Interviewer: The site on this beta-lactamase hydrolase-like protein, a phosphatase-like domain from Gammaproteobacteria, mixes greasy side chains with charged and polar ones. How can a binder cover the first kind while satisfying the second?

The target sequence is: MLNDHPINVPNLCSPNPDTLACGLPSEQDLKDAAQKGIKTVINLCPVEETPPSEPEAVAQLGMTYINIPIRGPQDLTRDAAKQLAEIMDDCSNHPVLIHCRSANRVGALITLKEYWHEGKSQEEALAVGRRSGLTMLEQGVIEIMRQQPA

The starting 91-residue minibinder is: GRRRKRYRARYSLPDGREILSAESEEDAELSVRGILRITAYFYAEEAFEKAPGEDRLRAAIYDDENRLLARFEVFYLPDTGKVELIPLPLR

Computed backbone of the complex, before any changes:
Amino acid sequence: MLNDHPINVPNLCSPNPDTLACGLPSEQDLKDAAQKGIKTVINLCPVEETPPSEPEAVAQLGMTYINIPIRGPQDLTRDAAKQLAEIMDDCSNHPVLIHCRSANRVGALITLKEYWHEGKSQEEALAVGRRSGLTMLEQGVIEIMRQQPA
Amino acid sequence: GRRRKRYRARYSLPDGREILSAESEEDAELSVRGILRITAYFYAEEAFEKAPGEDRLRAAIYDDENRLLARFEVFYLPDTGKVELIPLPLR
Repeated sequence: MLNDHPINVPNLCSPNPDTLACGLPSEQDLKDAAQKGIKTVINLCPVEETPPSEPEAVAQLGMTYINIPIRGPQDLTRDAAKQLAEIMDDCSNHPVLIHCRSANRVGALITLKEYWHEGKSQEEALAVGRRSGLTMLEQGVIEIMRQQPA
Repeated sequence: GRRRKRYRARYSLPDGREILSAESEEDAELSVRGILRITAYFYAEEAFEKAPGEDRLRAAIYDDENRLLARFEVFYLPDTGKVELIPLPLR
């Protein structure tokens, strides 16, 4: 490779070869993601937590920008998880970079997607979520799954 | 349709200084006990980010009439990266 800069995003995880999960990327991180072939950036931050330049920066780099805002536990819903599943099931969107502030909300929503929409057990879904950045929110996600079974 | 109910989570240092106040809106059909725990877990990361160096906070959860519904000690466990809640009395 003639010029190779690794993506240096906070809390980088890769639950599978086509998916990166991370915290908030810088503009340089977005450039590096585009250079490495990322096609879609999925931002789970609400607008007020998002750098104002991010949607335009993603678009100018030739990537698709999608926002699924998760501000509070009320946003960790079956519909939000279904939206994520539909985006990720479309091979033309891959590879994807999914981010929030620290990857924790990414891991949470991925867990719920696996549990509600992909037929995984609670334990299997949590394992995917941990590979996708789930840490401090894990017990909260367990409680959500208890109250709202698949 | 589903009814919605608002809650407010207030995180403070053990000395009482407020760190974070956050609101959420939850499905009224869900268990209240579970909602209170989910709320306390959800905002803990932001609360600890606003209190660098702390591994213990207190959370108080209120309803939309400002009635105290729950209190927790909130512990950050650096060896696992997880948060633990220990219920506290309401008074």

Designer: That depends on which side chain goes where. All structures and binding effects here are predicted by computer rather than measured.

Interviewer: Take Glu25Arg/Glu45Pro in the binder.

Designer: Glu25 grazes target Gln74, while Glu45 hydrogen-bonds to target Ser102 and Asn104 and touches Met136. The mutant ranks far lower, with no reliable binding pose. Proline may disrupt the binder's helix, though the substitutions aren't tested separately.

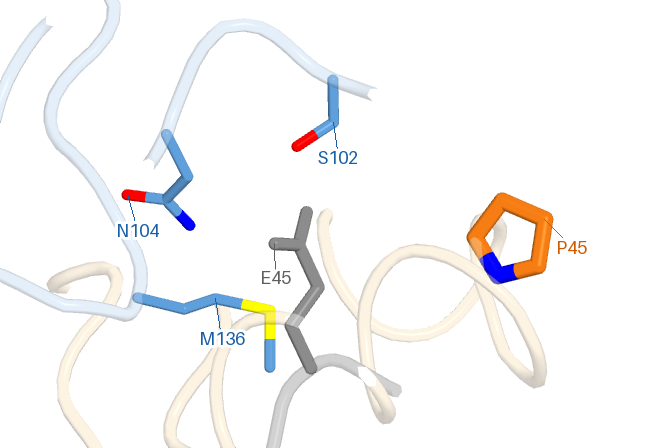
Glu45Pro overlaid on the earlier pose near target Ser102, Asn104 and Met136, with the old side chain gray, the new one orange and target residues blue. These views use one predicted model apiece and draw its polar contacts as dashes; the discussion ignores those that don't recur across predictions.

Interviewer: What about Glu45Leu/Glu49Arg?

Designer: Besides replacing Glu45, this changes binder Glu49, which forms a salt bridge with target Arg101. Predicted affinity falls sharply, and again the pose is uncertain. Arginine facing arginine could be repulsive, but leucine may contribute too.

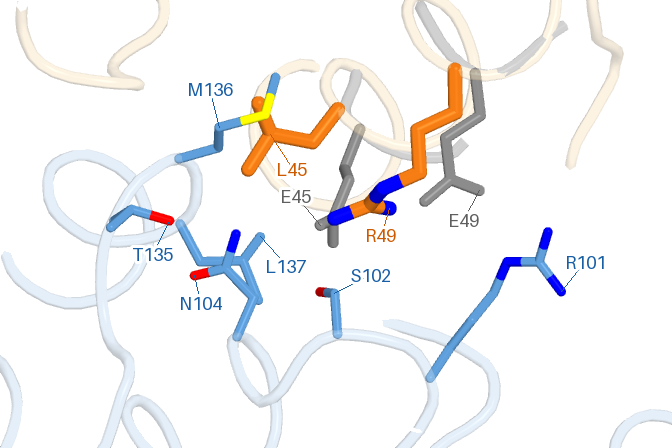
Glu45Leu/Glu49Arg overlaid on the earlier pose near target Arg101, Ser102, Asn104 and Met136.

Interviewer: And Gly34Asn/Glu49Trp?

Designer: Gly34 only brushes target Glu143 and Gln147, and binder Glu49 has that salt bridge. The predicted effect is negative. Asparagine adds little, tryptophan rests against Arg101, and contacts with target Leu137, Gln147 and Gln148 disappear. Packing probably cannot replace the charge pair.

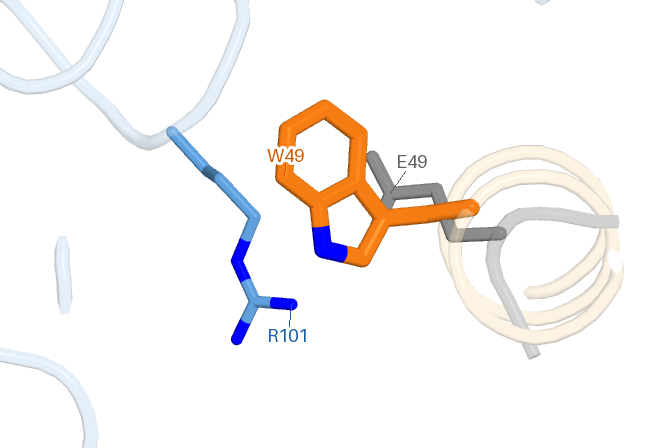
Glu49Trp beside target Arg101.

Interviewer: How does Ser31Asp/Glu45Ala fare?

Designer: Ser31's backbone hydrogen-bonds to target Gln147, and Glu45 bonds to target Ser102 and Asn104. This mutant scores above the start and becomes the best design so far. Asp31 keeps the backbone bond, Ala45 nestles against target Met136 and Leu137, and binder Glu49 picks up Ser102. Alanine favors helices and may suit those greasy neighbors, although the credit could be shared.

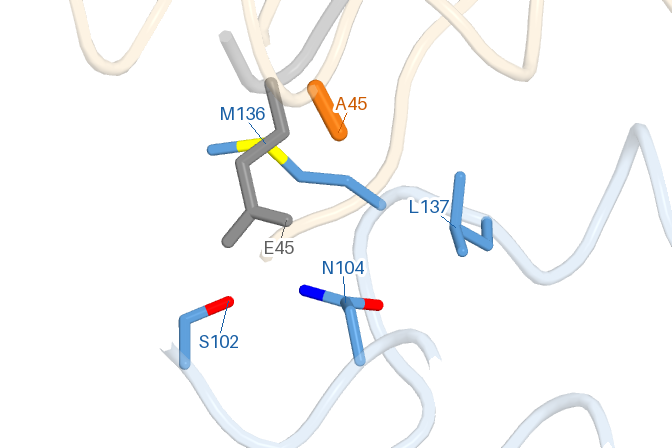
Glu45Ala among target Ser102, Asn104, Met136 and Leu137.

Interviewer: Building on that, Glu26Leu/Asp27Pro?

Designer: Glu26 lies against target Pro73 and Gln74, bonding to the latter's backbone; Asp27 has no lasting contact. Predicted affinity rises, so both substitutions are kept. Leu26 touches Gln74 without the hydrogen bond, and Pro27 stays clear of the target. The contacts don't explain the gain, though proline might stiffen the binder.

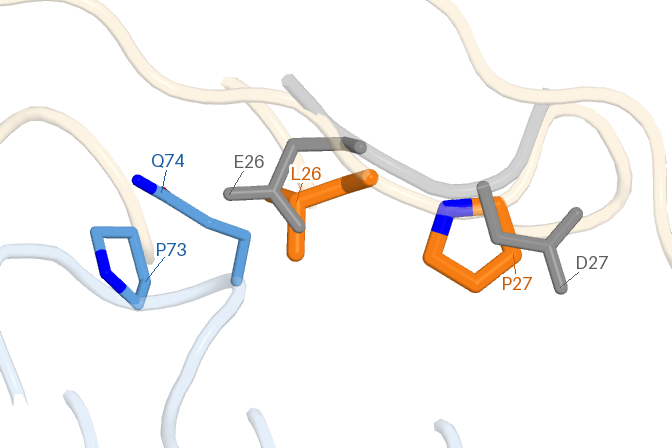
Glu26Leu/Asp27Pro near target Pro73 and Gln74.

Interviewer: What happens with Thr39Arg/Phe42Arg/Glu49Ile?

Designer: Thr39 skims target Pro73, and binder Glu49 holds target Arg101 and Ser102. Phe42 fills a pocket lined by target Ile70, Arg71, Gly72, Pro73, Leu76, Arg105 and Leu137. The mutant ranks much lower and has no dependable pose. Putting positive charge in that greasy, arginine-edged pocket is a likely cause, as is losing the glutamate.

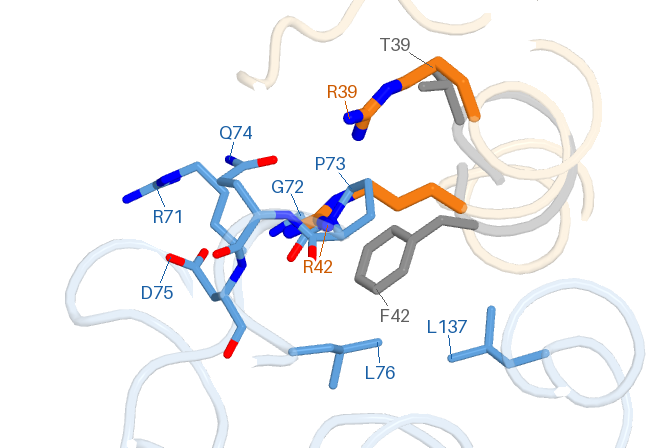
Phe42Arg/Thr39Arg overlaid on the earlier pose near target Arg71, Pro73, Leu76 and Leu137.

Interviewer: And Glu23Ala/Leu26Ile?

Designer: Both face target Gln74, Glu23 faintly and Leu26 closely. This scores below the best design so far. Ala23 remains marginal, while Ile26 loses Gln74 and only grazes target Pro73. Isoleucine branches nearer the backbone, which may shorten its reach.

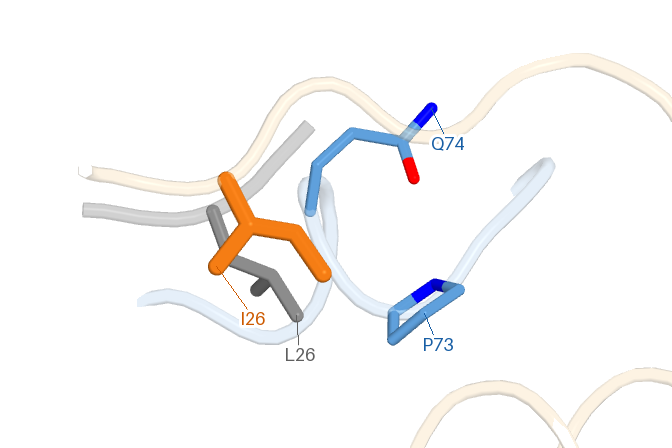
Leu26Ile beside target Pro73 and Gln74.

Interviewer: What of Glu23Arg/Ser24Lys/Gly34Ser?

Designer: Ser24 sits against target Pro73; the other two make only glancing contact. The predicted effect is strongly negative. Lys24 bonds to the backbone of target Arg71, and Ser34 to target Glu143 and Gln147. However, binder Phe42 loses Ile70 and Arg71, and Asp31 loses its backbone bond. The new bonds may come at the cost of a poorer overall fit.

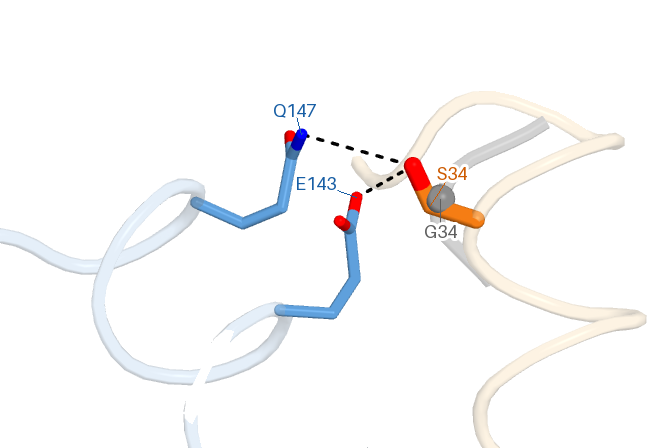
Gly34Ser beside target Glu143 and Gln147.

Interviewer: How about Ser24Ile/Tyr41Asp/Tyr43Ile?

Designer: Ser24 touches target Pro73, Tyr41 covers target Gln139 and Gly140, and Tyr43 covers target Gly72 and Pro73. Predicted affinity falls steeply. Ile24 keeps its contact and Asp41 bonds to Gly140's backbone, but Ile43 drops out of the interface and binder Phe42 loses part of its pocket. The flanking tyrosines may help seat that ring.

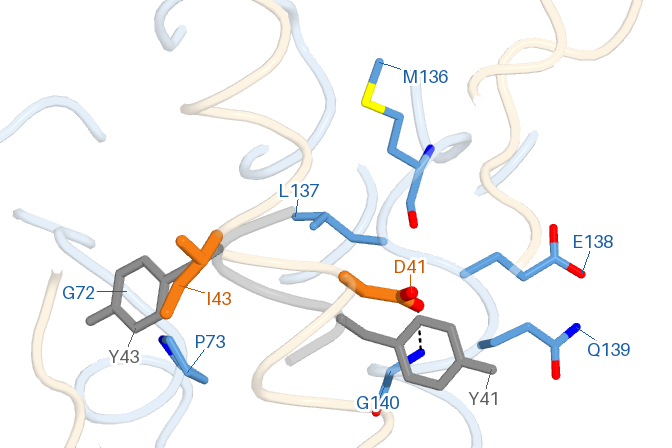
Tyr41Asp/Tyr43Ile near target Gly72, Pro73, Gln139 and Gly140.

Interviewer: And Ile38Tyr/Tyr41His?

Designer: Ile38 fits among target Pro73, Glu143 and Ile144, with Tyr41 over Gln139 and Gly140. The pair ranks far lower. Yet His41 retains those partners, and Tyr38 adds Gly140 and a bond to Pro73's backbone. The contacts give no clear explanation; perhaps tyrosine crowds position 38, or histidine covers less surface.

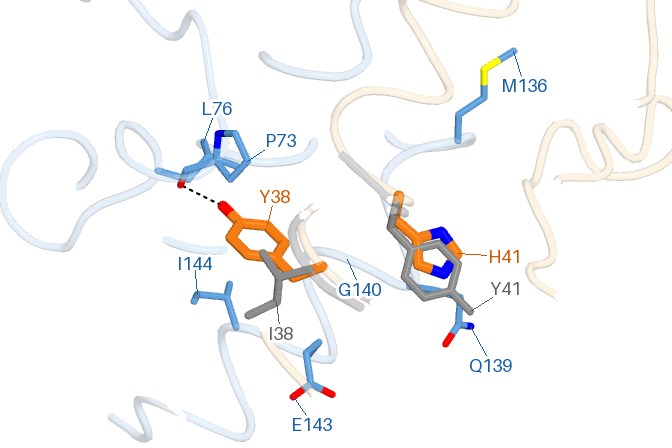
Ile38Tyr/Tyr41His near target Pro73, Gln139, Gly140, Glu143 and Ile144.

Interviewer: What does Gly34Asn/Phe42Trp/Val83Met do?

Designer: Gly34 is near target Gln147, Phe42 occupies its pocket, and Val83 leans on target Met136. The mutant scores well below the best design so far. Asn34 touches Gln147, Met83 keeps Met136, and Trp42 retains the pocket except Arg71. But backbone bonds from binder Asp31 to Gln147 and binder Gly81 to Met136 vanish, suggesting that extra bulk pushes the surfaces apart.

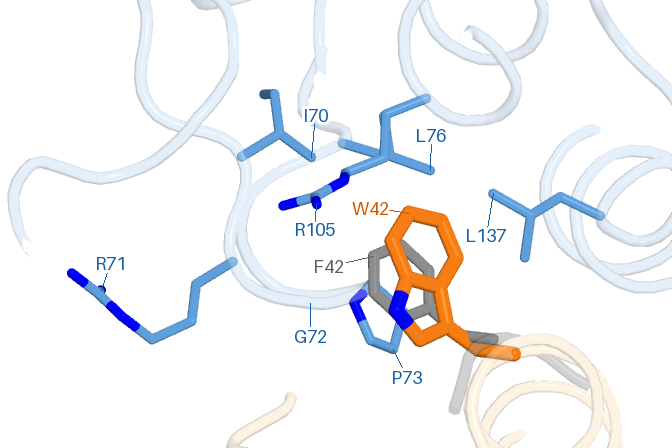
Phe42Trp among target Ile70, Pro73, Leu76, Arg105 and Leu137.

Interviewer: And Ser24Thr/Ile35Ala/Glu46Leu?

Designer: Ser24 meets target Pro73, while Ile35 and Glu46 have no persistent partners. The mutant ranks higher and is carried forward. Thr24 keeps Pro73 and hydrogen-bonds to target Gln74, Leu46 lies against target Arg105, and Ala35 makes no steady contact. Binder Glu49 also nestles against Arg101 and Ser102, though it nears the target's own Glu49. Modest additions around an intact core plausibly explain the gain.

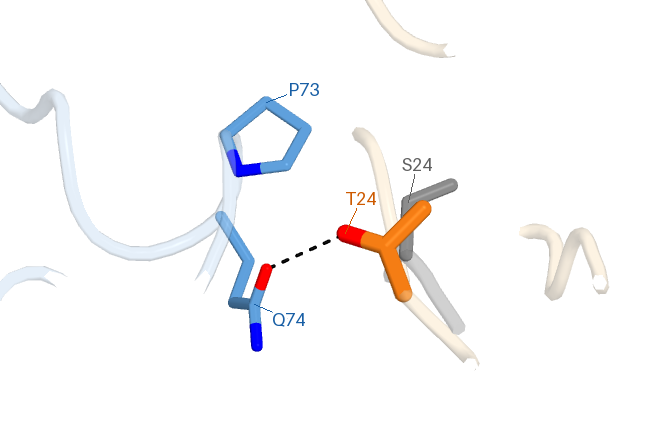
Ser24Thr beside target Pro73 and Gln74.

Interviewer: From there, Glu23Leu/Tyr41Arg/Phe48Tyr?

Designer: Glu23 brushes target Gln74, Tyr41 spans target Gln139 and Gly140, and Phe48 contacts target Met136. The predicted effect is large and negative. Leu23 and Tyr48 keep similar contacts, but Arg41 loses Gly140. Binder Thr24 loses its hydrogen bond, and Asp31 loses links to target Arg146 and Gln147. A broad ring may suit position 41 best, though it is never changed alone.

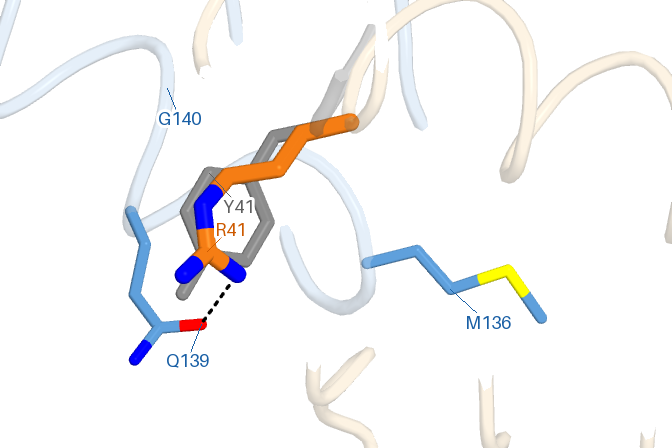
Tyr41Arg near target Met136, Gln139 and Gly140.

Interviewer: What about Leu30Ala/Tyr76Asp?

Designer: Leu30 rests on target Gln147 and Gln148, and Tyr76 on target Met136. Predicted affinity falls. Ala30 hardly reaches Gln147, and neighboring Asp31 loses its bonds there. Asp76 still touches Met136, but a charge probably makes a poor partner for methionine.

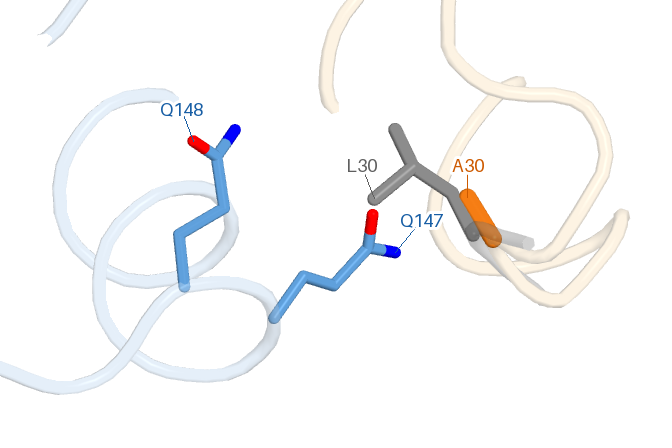
Leu30Ala beside target Gln147 and Gln148.

Interviewer: And Glu25Trp/Arg37Ala/Glu49Ser?

Designer: Glu25 grazes target Gln74, and Arg37 pairs with target Glu143. Binder Glu49 now forms a salt bridge with target Arg105 and bonds to Ser102. This mutant ranks lower. Trp25 adds little, Ala37 scarcely reaches Glu143, and Ser49 has no stable partner. Losing those charge pairs is the likely cost.

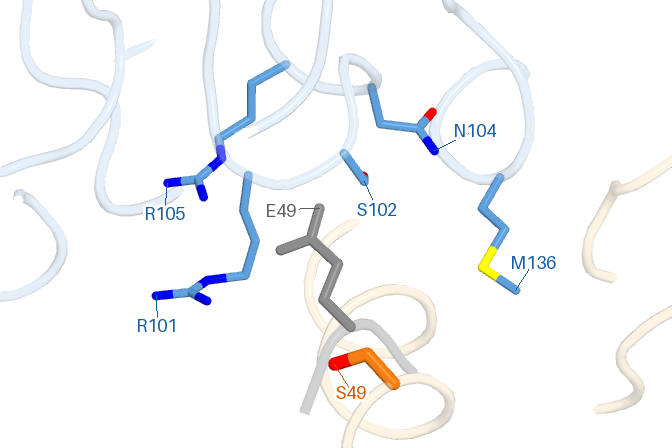
Glu49Ser near target Arg101, Ser102 and Arg105.

Interviewer: How does Ala45Val/Tyr76Met/Lys82Tyr compare?

Designer: Ala45 touches target Met136 and Leu137, Tyr76 touches Met136, and Lys82 pairs with target Glu138. Predicted affinity is essentially unchanged, so the substitutions aren't kept. Val45 adds target Asn104, Met76 retains Met136, and Tyr82 touches target Thr135 and hydrogen-bonds to Glu138. Binder Asp31's salt bridge and Gly81's bond to Thr135 go, so gains and losses may cancel.

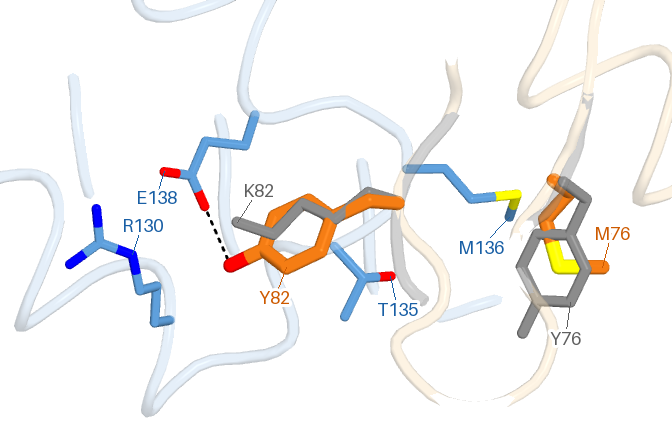
Lys82Tyr/Tyr76Met near target Thr135, Met136 and Glu138.

Interviewer: Which design comes out best overall?

Designer: The one carrying Ser24Thr/Glu26Leu/Asp27Pro/Ser31Asp/Ile35Ala/Glu45Ala/Glu46Leu. It ranks far higher than the start, and its interface is predicted with confidence.

Its sequence is: GRRRKRYRARYSLPDGREILSAETELPAELDVRGALRITAYFYAALAFEKAPGEDRLRAAIYDDENRLLARFEVFYLPDTGKVELIPLPLR

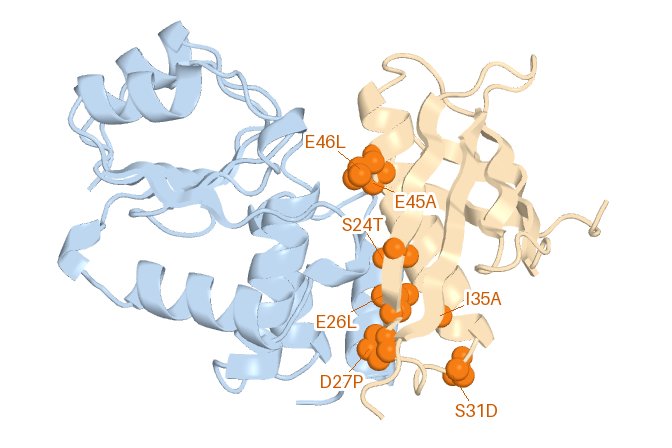
The final complex, with the target pale blue, the binder pale orange and side chains that differ from the start as orange spheres.

Interviewer: So what does this target want from a binder?

Designer: The predictions favor a snug nonpolar core, with binder Phe42 in the pocket by target Pro73, Leu76 and Leu137, flanked by Ile38, Tyr41 and Tyr43. Target Met136 suits a surround of binder Ala45, Phe48, Tyr76 and Val83, plus a backbone bond from Gly81. Valine at 45 and methionine at 76 appear tolerable.

Around the rim, they favor matched charges: binder Glu49 toward target Arg101 and Arg105, Arg37 toward target Glu143, and Asp31 toward target Arg146. Binder Thr24 supplies a small hydrogen-bonding group, and leucines at 26, 30 and 46 supply reach.

They disfavor proline at binder position 45, extra bulk at 34, 38 or 42, charge at 41 or 42, and losing the acid at 49. Since every mutant combines substitutions, these preferences are inferences, but added hydrogen bonds seem worth little when the core's fit suffers.